# Mutating a nanobody against a DUF1330 domain protein

The target was a DUF1330 domain-containing protein from Chloroflexota.

Target sequence: MPAFVIGQLKEISNPDAFGGYQGAAVPTVVQYGGKLVVNSTKVEGADGDWSPSAVVVLEFESVEQARKWYHSPEYQAVIGQRFDSADSAVIIIDGD

Starting nanobody, numbered sequentially along the chain: EVQLVESGGGVVQPGGSLRLSCAASGFTVDKVLMYWYRQAAGIERELIAAISNDDIPGYVDSVKGRFTISRDNSENTMYLQMNSLRAEDTGLYYCARPAPGVLFWWNEEYLIWGQGTLVTVSS

Folding the sequences together gives this model.
């Protein structure tokens, strides 16, 4: 069953550094079989206390594969660049 | 203006090799995230390889171990070395990069594309 990784961005504190993160992170997603499904700044908060400025959705063949990517040495080497450049959050969803 | 031109495509037998080139103009390839895509007849383009701004490559499983992405800053050119070619590798091969100033670099809508170079693997 496919799995999804949802990243939200509330604020990008350092756009150049965030661009560097994305440049470093994309090959790690490709390496582990991730596909970009959604990449949008056109996000509308419909209710609740949730209104990110941007959302990214990645699809993986399984939750095991999504976890392998997230915890991989390759991605973990660059994840700090996201933390340092943006107010963001990531969740992993088992599509089962 | 930013332009990408692919070359090196052709007809090759299964098991053969080709090297594709993506010549850049209007920017330098150094420190630029760049991609290779391919498109078989009747299907959507698929991302097959990426090279990070720090020269770290990534590959989809179907090409991993057979294809190598690289760049040569002195030639202002990105390459795709394709070995052990198979019939299913037949298609148009495109290089691409994010448009300057785009925040979300992986959205195909905001990529700058070359015209493509045809690779045919036939037996």
């Amino acid at each position: 069953m496919p799995a999804f990784v949802i990243g939200q961005l509330k604020e990008i504190s350092n756009p150049d550094a965030f661009g560097g993160y994305q440049g470093a992170a994309v090959p790690t997603v490709v390496q582990y079989g991730g596909k970009l499904v959604v990449n949008s700044t056109k996000v509308e908060g419909a209710d609740g206390d949730w209104s990110p400025s941007a959302v990214v959705v990645l699809e993986f063949e399984s939750v095991e594969q999504a976890r392998k990517w997230y915890h991989s040495p390759e991605y973990q080497a660059v994840i700090g660049q996201r933390f340092d450049s943006a107010d963001s959050a990531v969740i992993i969803i088992d599509g089962d | 203006e930013v332009q990408l031109v692919e070359s090196g495509g052709g007809v090759v037998q299964p098991g053969g090799s080709l090297r594709l080139s993506c010549a850049a103009s209007g920017f330098t390839v150094d420190k630029v995230l760049m991609y290779w895509y391919r498109q078989a007849a009747g299907i959507e383009r698929e991302l097959i390889a990426a090279i990070s701004n720090d020269d770290i490559p990534g590959y989809v499983d179907s090409v991993k171990g057979r294809f190598t992405i690289s760049r040569d800053n002195s030639e202002n050119t990105m390459y795709l070395q394709m070995n052990s070619l198979r019939a299913e590798d037949t298609g148009l091969y495109y290089c691409a990069r994010p448009a300057p100033g785009v925040l979300f670099w992986w959205n195909e809508e905001y990529l700058i594309w070359g015209q493509g170079t045809l690779v045919t693997v036939s037996s």

All structures and changes in binding were computed predictions, and none was confirmed by measurement.

## CDR2 and its neighboring loops

The short version for I51A, I56N and G58D: likely worse binding than the starting nanobody, which served as the first template. These CDR2 mutations removed hydrophobic bulk and put an acid in place of a glycine. Neither template nor variant could be placed reliably on the target, so no contact explained the decline.

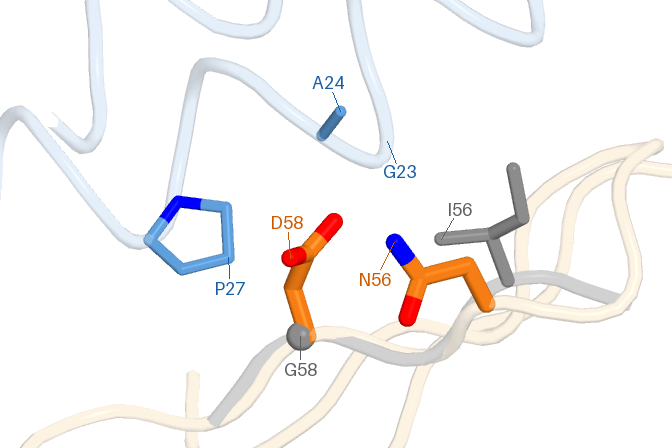
G58D and I56N near target Gly23, Ala24 and Pro27, with the old binder laid onto the new pose, old side chains gray, new ones orange and target residues blue. Only one of the repeated predictions is pictured each time, with dashes for its possible hydrogen bonds; the text counts only contacts that most of the models share.

N53L, G58D and Y59S, set against the same template, gave a worse prediction. Within CDR2, an amide became a hydrocarbon, a glycine became an acid and an aromatic ring gave way to a small hydroxyl side chain. The binding mode remained uncertain, leaving the cause open.

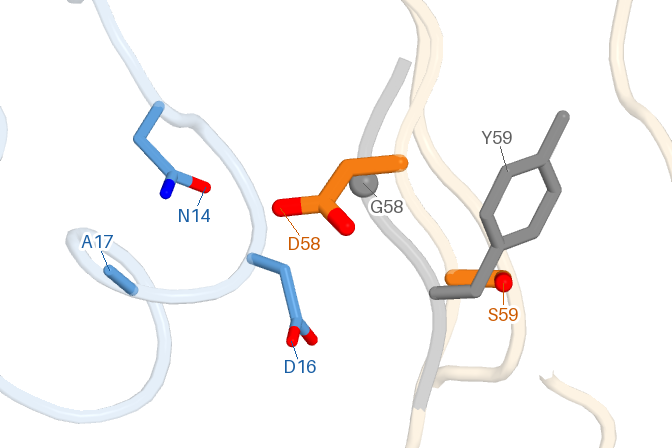
G58D and Y59S near target Asn14, Asp16 and Ala17, with the old binder laid onto the new pose.

The set N53S, G58N and F104L was predicted to underperform the template. It shortened one CDR2 side chain, added another and exchanged an aromatic CDR3 residue for an aliphatic one. Again there were no dependable contacts to interpret, and the starting sequence remained the template.

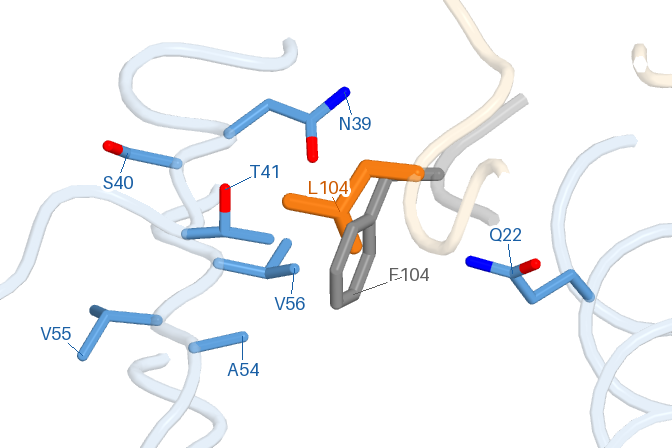
F104L among target residues including Gln22, Asn39, Ser40, Thr41 and Ala54.

## CDR1, CDR3 and the target's helical face

For K31G, V102T and W105F, the verdict was likely better binding. This variant settled into a credible pose, in which binder Phe105 in CDR3 rested against Gly19, Gln22 and Gly23 on a target helix and hydrogen-bonded to that glutamine through its backbone. Glycines leave a flat patch on a helix where a ring can lie. Binder Gly31 in CDR1 and Thr102 in CDR3 made no lasting contact, but could have influenced loop shape, so the gain belonged to the set. All three mutations entered the template.

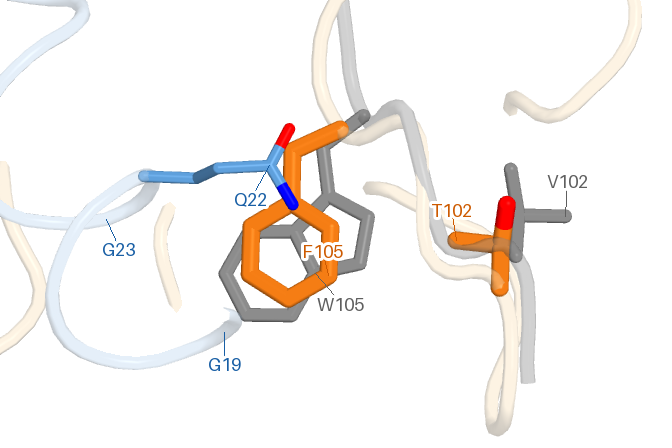
W105F and V102T with target Gly19, Gln22 and Gly23.

Compared with this new template, L33T, N53F and Y59F came out far worse in the prediction. Binder Leu33 had covered target Gly23, Val26 and Pro27, while binder Asn53 had hydrogen-bonded to the backbone of target Gly20. Binder Tyr59 had only grazed target Val30 and Gln31. The variant had no reliable pose and was dropped. Threonine offers less nonpolar surface than leucine, and a phenyl ring cannot replace an amide's hydrogen bond, so either change might have contributed.

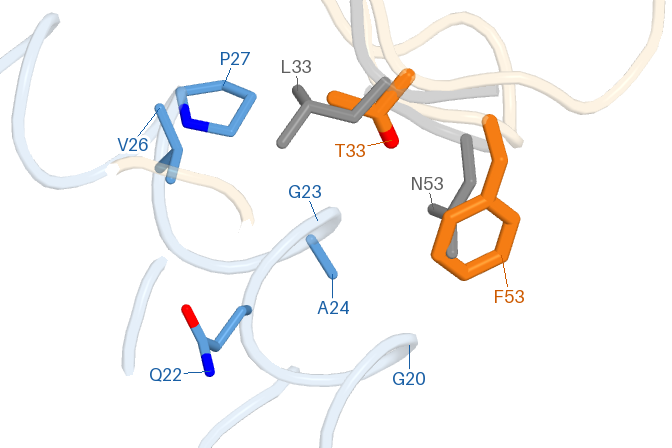
L33T and N53F beside target residues including Gly20, Gly23, Val26 and Pro27.

The combination L33F, W106V and N107Y was computed to fall far short of the template. In CDR3, Trp106 had lain across a hydrophobic patch formed by target Val26, Val29, Val30, Leu36 and Leu58, and binder Asn107 had hydrogen-bonded to the backbone of target Asn39 in a strand. No convincing complex remained. Valine probably could not span that patch, while rings at binder positions 33 and 107 may have crowded close contacts, although these effects could not be separated.

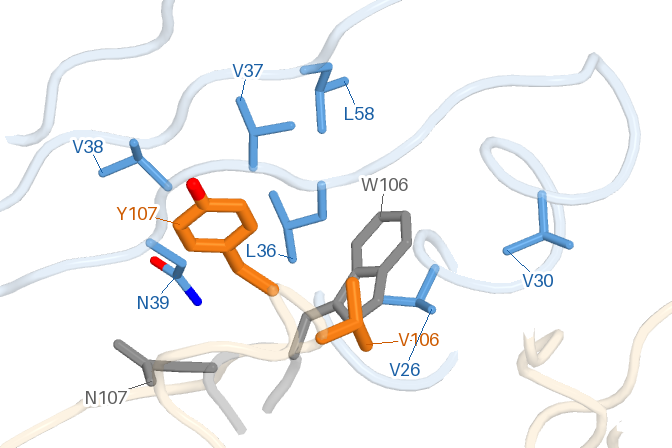
W106V and N107Y with target residues including Val26, Val30, Leu36, Asn39 and Leu58.

The short version for D30S, V32I and F105K: likely far better binding. Binder Lys105 kept the packing and backbone hydrogen bond with target Gln22 but gave up the ring's contacts with target Gly19 and Gly23. CDR1 positions 30 and 32 had no persistent contact before or after.

The surrounding interface shifted as well. Framework Lys64 reached target Gln31, binder Phe104 exchanged target Ala54 for Ser40, and binder Trp106 exchanged target Leu58 for Lys35. The nanobody may have seated itself better overall, though no single mutation could take the credit. This variant became the template.

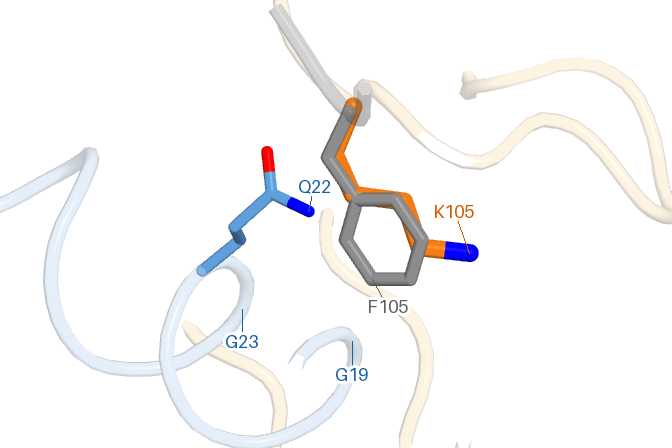
F105K beside target Gly19, Gln22 and Gly23.

## CDR2 along the helical face

Y35W, N53Q and K105F versus the template: predicted to be far worse. Binder Tyr35 had leaned on target Val26, and binder Asn53 had hydrogen-bonded to the backbone of target Gly20 while its own main chain bonded to that of target Gly23. The variant lost its defined pose. Such a close approach plausibly left little room for a longer amide or a wider ring. Restoring Phe105 next to target Gln22 may also have cost something, although it had been compatible with a defined pose earlier.

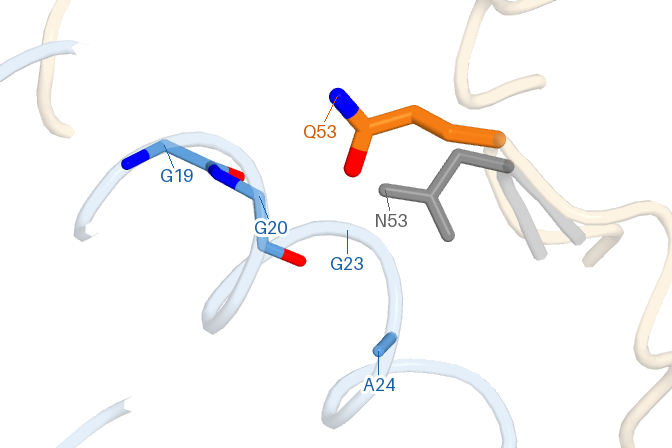
N53Q with target Gly19, Gly20, Gly23 and Ala24.

The single mutation G58L was predicted to underperform the template by a wide margin. Binder Gly58 in CDR2 had only brushed target Pro27, Val30 and Gln31, yet with leucine there the nanobody could no longer be placed with confidence. A faint contact does not always mean spare room. Glycine may have let the two surfaces approach closely, or allowed a backbone shape that other residues resist.

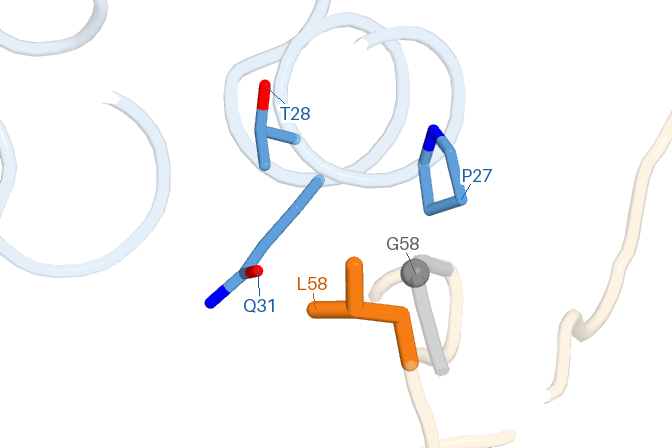
G58L near target Pro27, Thr28 and Gln31.

## Around the rim in CDR2 and CDR3

In brief, D54S, L103I and K105P meant likely worse binding. Binder position 54 made no sustained contact in either form. Binder Ile103 preserved the backbone hydrogen bond to target Gln22 but lost leucine's packing against target Ile12, perhaps because isoleucine branches nearer the main chain. Binder Pro105 still touched target Gln22 but no longer hydrogen-bonded to it, consistent with proline's missing amide hydrogen. Although binder Trp106 regained target Leu58, the set was not kept.

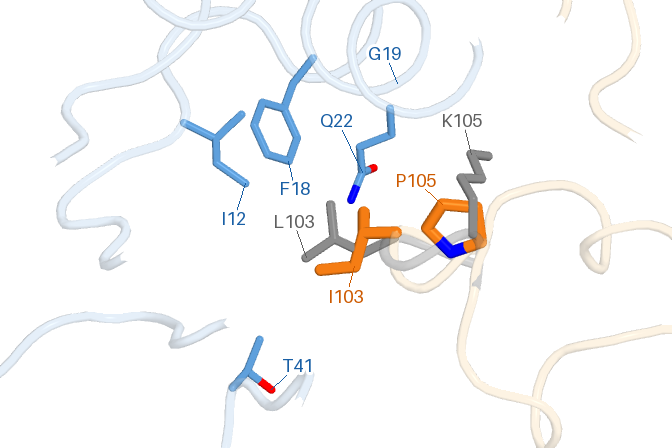
L103I and K105P with target Ile12, Phe18, Gly19, Gln22 and Thr41.

D54T alone, compared with the template, was predicted to bind better. Neither aspartate nor threonine at this CDR2 position held a steady contact with the target, so direct contacts did not explain the gain. Removing a negative charge or adjusting the loop beside binder Asn53 were possible reasons. Thr54 was carried forward in the template.

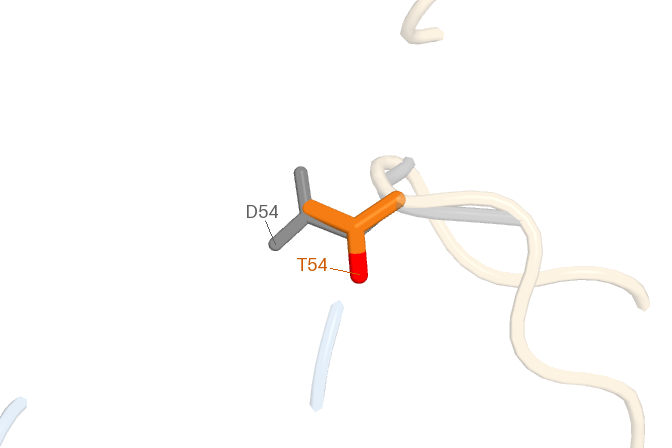
D54T, with no target residue close enough to be drawn.

L103Y was computed to trail the updated template by a large margin. The backbone hydrogen bond to target Gln22 survived, but the tyrosine lay against target Pro15, whereas leucine had met target Ile12. Binder Lys64 also lost its packing against target Gln31. Together with the isoleucine variant, this suggested that leucine's particular fit mattered, and that a larger ring touching elsewhere was no substitute.

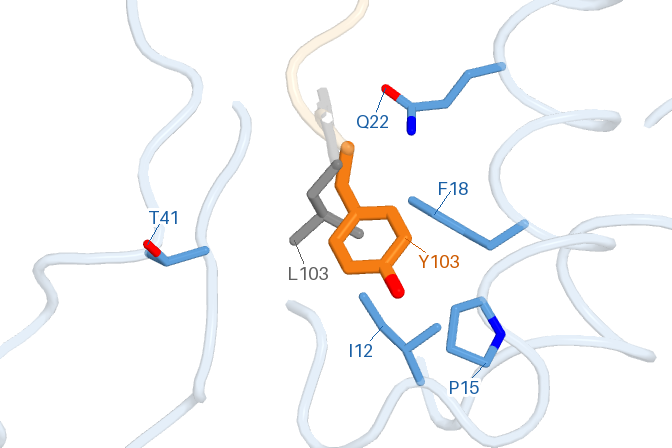
L103Y with target Ile12, Pro15, Phe18, Gln22 and Thr41.

The short version for G58M: likely far worse binding. Binder Gly58 had skimmed target Pro27, Val30 and Gln31, and replacing it again left no trustworthy pose. Methionine is unbranched and more flexible than leucine, so the similar result pointed to a need for glycine's small size or backbone freedom, more than to a problem with one side-chain shape.

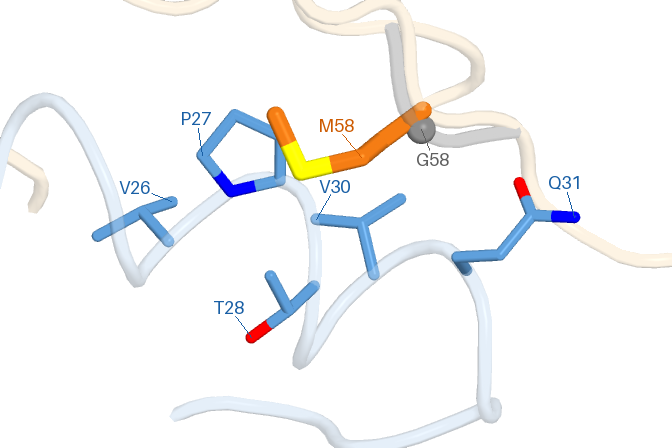
G58M near target Val26, Pro27, Thr28, Val30 and Gln31, with the variant laid onto the earlier design's pose.

## CDR3 between helix and strand

F104L versus the template: predicted to be about equivalent. Binder Phe104 had spread over target Asn39, Ser40 and Thr41, while leucine reached only Asn39. Next door, binder Lys105 picked up a contact with target Gly19 and lost its backbone hydrogen bond to target Gln22. Neither the ring nor that bond appeared indispensable here, though the new contact may have compensated. With no clear gain, the template kept Phe104.

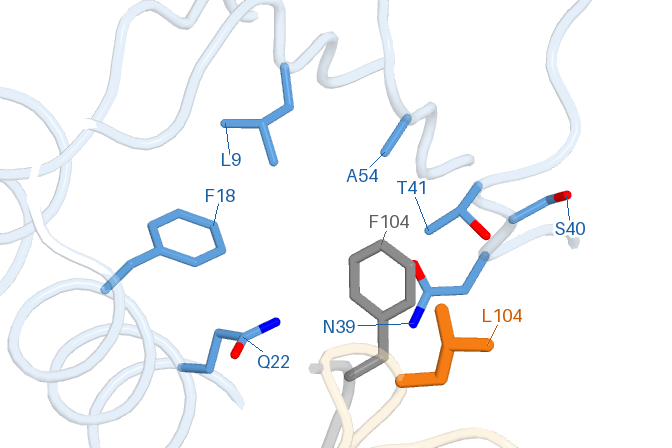
F104L among target residues including Gln22, Asn39, Ser40 and Thr41.

The set V29I, L103I and K105P was predicted to underperform the template badly. As before, the CDR3 pair lost the packing against target Ile12 and the hydrogen bond from binder position 105 to target Gln22. Binder Trp106 regained target Leu58, this time letting go of target Lys35. CDR1 position 29 had no stable contact with either side chain. The drop was larger than when this pair accompanied D54S, but both the companion mutation and the template differed, so V29I could not be singled out.

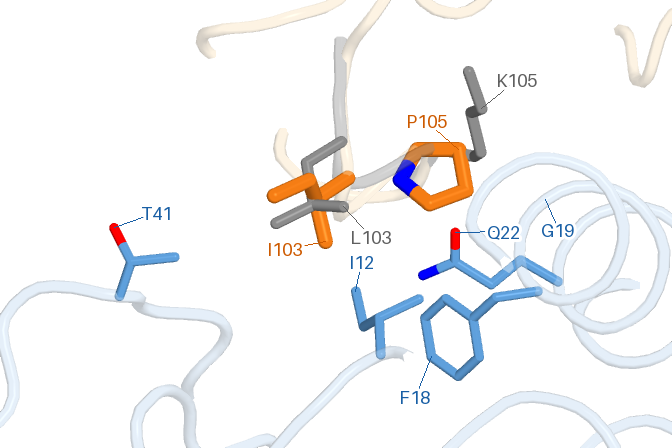
L103I and K105P near target Ile12, Phe18, Gly19, Gln22 and Thr41.

For Y35F, N53I and F104H, the verdict was likely far worse binding. Binder Tyr35, which had rested on target Val26, lost its hydroxyl, and a more polar ring replaced binder Phe104, which had covered target Asn39, Ser40 and Thr41. Isoleucine at binder position 53 removed the amide that had bonded to the backbone of target Gly20. That loss was a plausible contributor, but the variant had no dependable pose and the mutations were not tested separately.

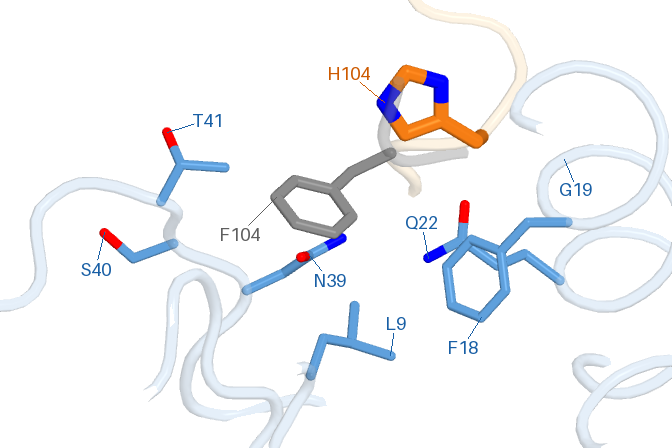
F104H with target residues including Phe18, Gln22, Asn39, Ser40 and Thr41.

## The whole interface

The best design was the template that emerged from D54T, and it was predicted to bind far better than the starting nanobody. In all, it carried D30S, K31G, V32I, D54T, V102T and W105K, the last by way of phenylalanine.

Final sequence: EVQLVESGGGVVQPGGSLRLSCAASGFTVSGILMYWYRQAAGIERELIAAISNTDIPGYVDSVKGRFTISRDNSENTMYLQMNSLRAEDTGLYYCARPAPGTLFKWNEEYLIWGQGTLVTVSS

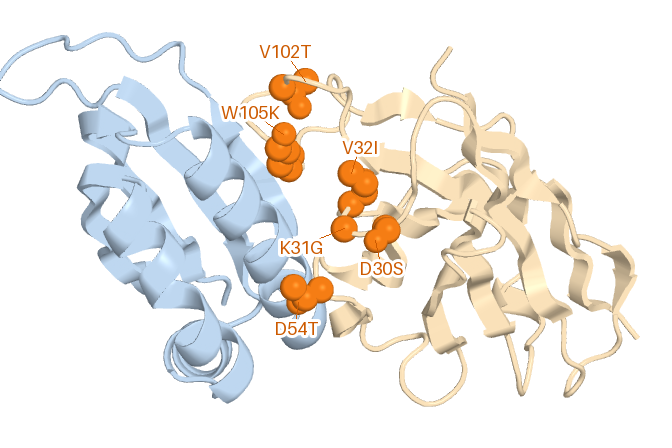
The final complex, with the target pale blue, the binder pale orange and side chains that differ from the start shown as orange spheres.

The predictions favored nonpolar cover for the target's helical face. Binder Leu33, Tyr35, Leu47, Ala50 and Ser52 together covered target Gly23, Val26, Pro27 and Val30. The large ring of binder Trp106 bridged target Val26, Val29 and Val30 to Lys35 and Leu36 in a strand.

Around this core, they favored polar groups able to reach the target's backbone: binder Asn53 at target Gly20 and Gly23, binder Asn107 at target Asn39, and binder Lys64 at target Gln31. In CDR3, Leu103 fitted against target Ile12, and the backbones of binder Leu103 and Lys105 held target Gln22. Binder position 104 accepted either phenylalanine or leucine, and position 105 did not need an aromatic ring. Away from direct contact, threonine was preferred to aspartate at binder position 54.

The changes most clearly disfavored in the binder were bulky side chains at Gly58 and tyrosine at Leu103, each tested alone. Replacing Leu33, Tyr35, Asn53, Trp106 or Asn107, or introducing Ile103 with Pro105, also went with poorer predicted binding, although that evidence came only from combined mutations.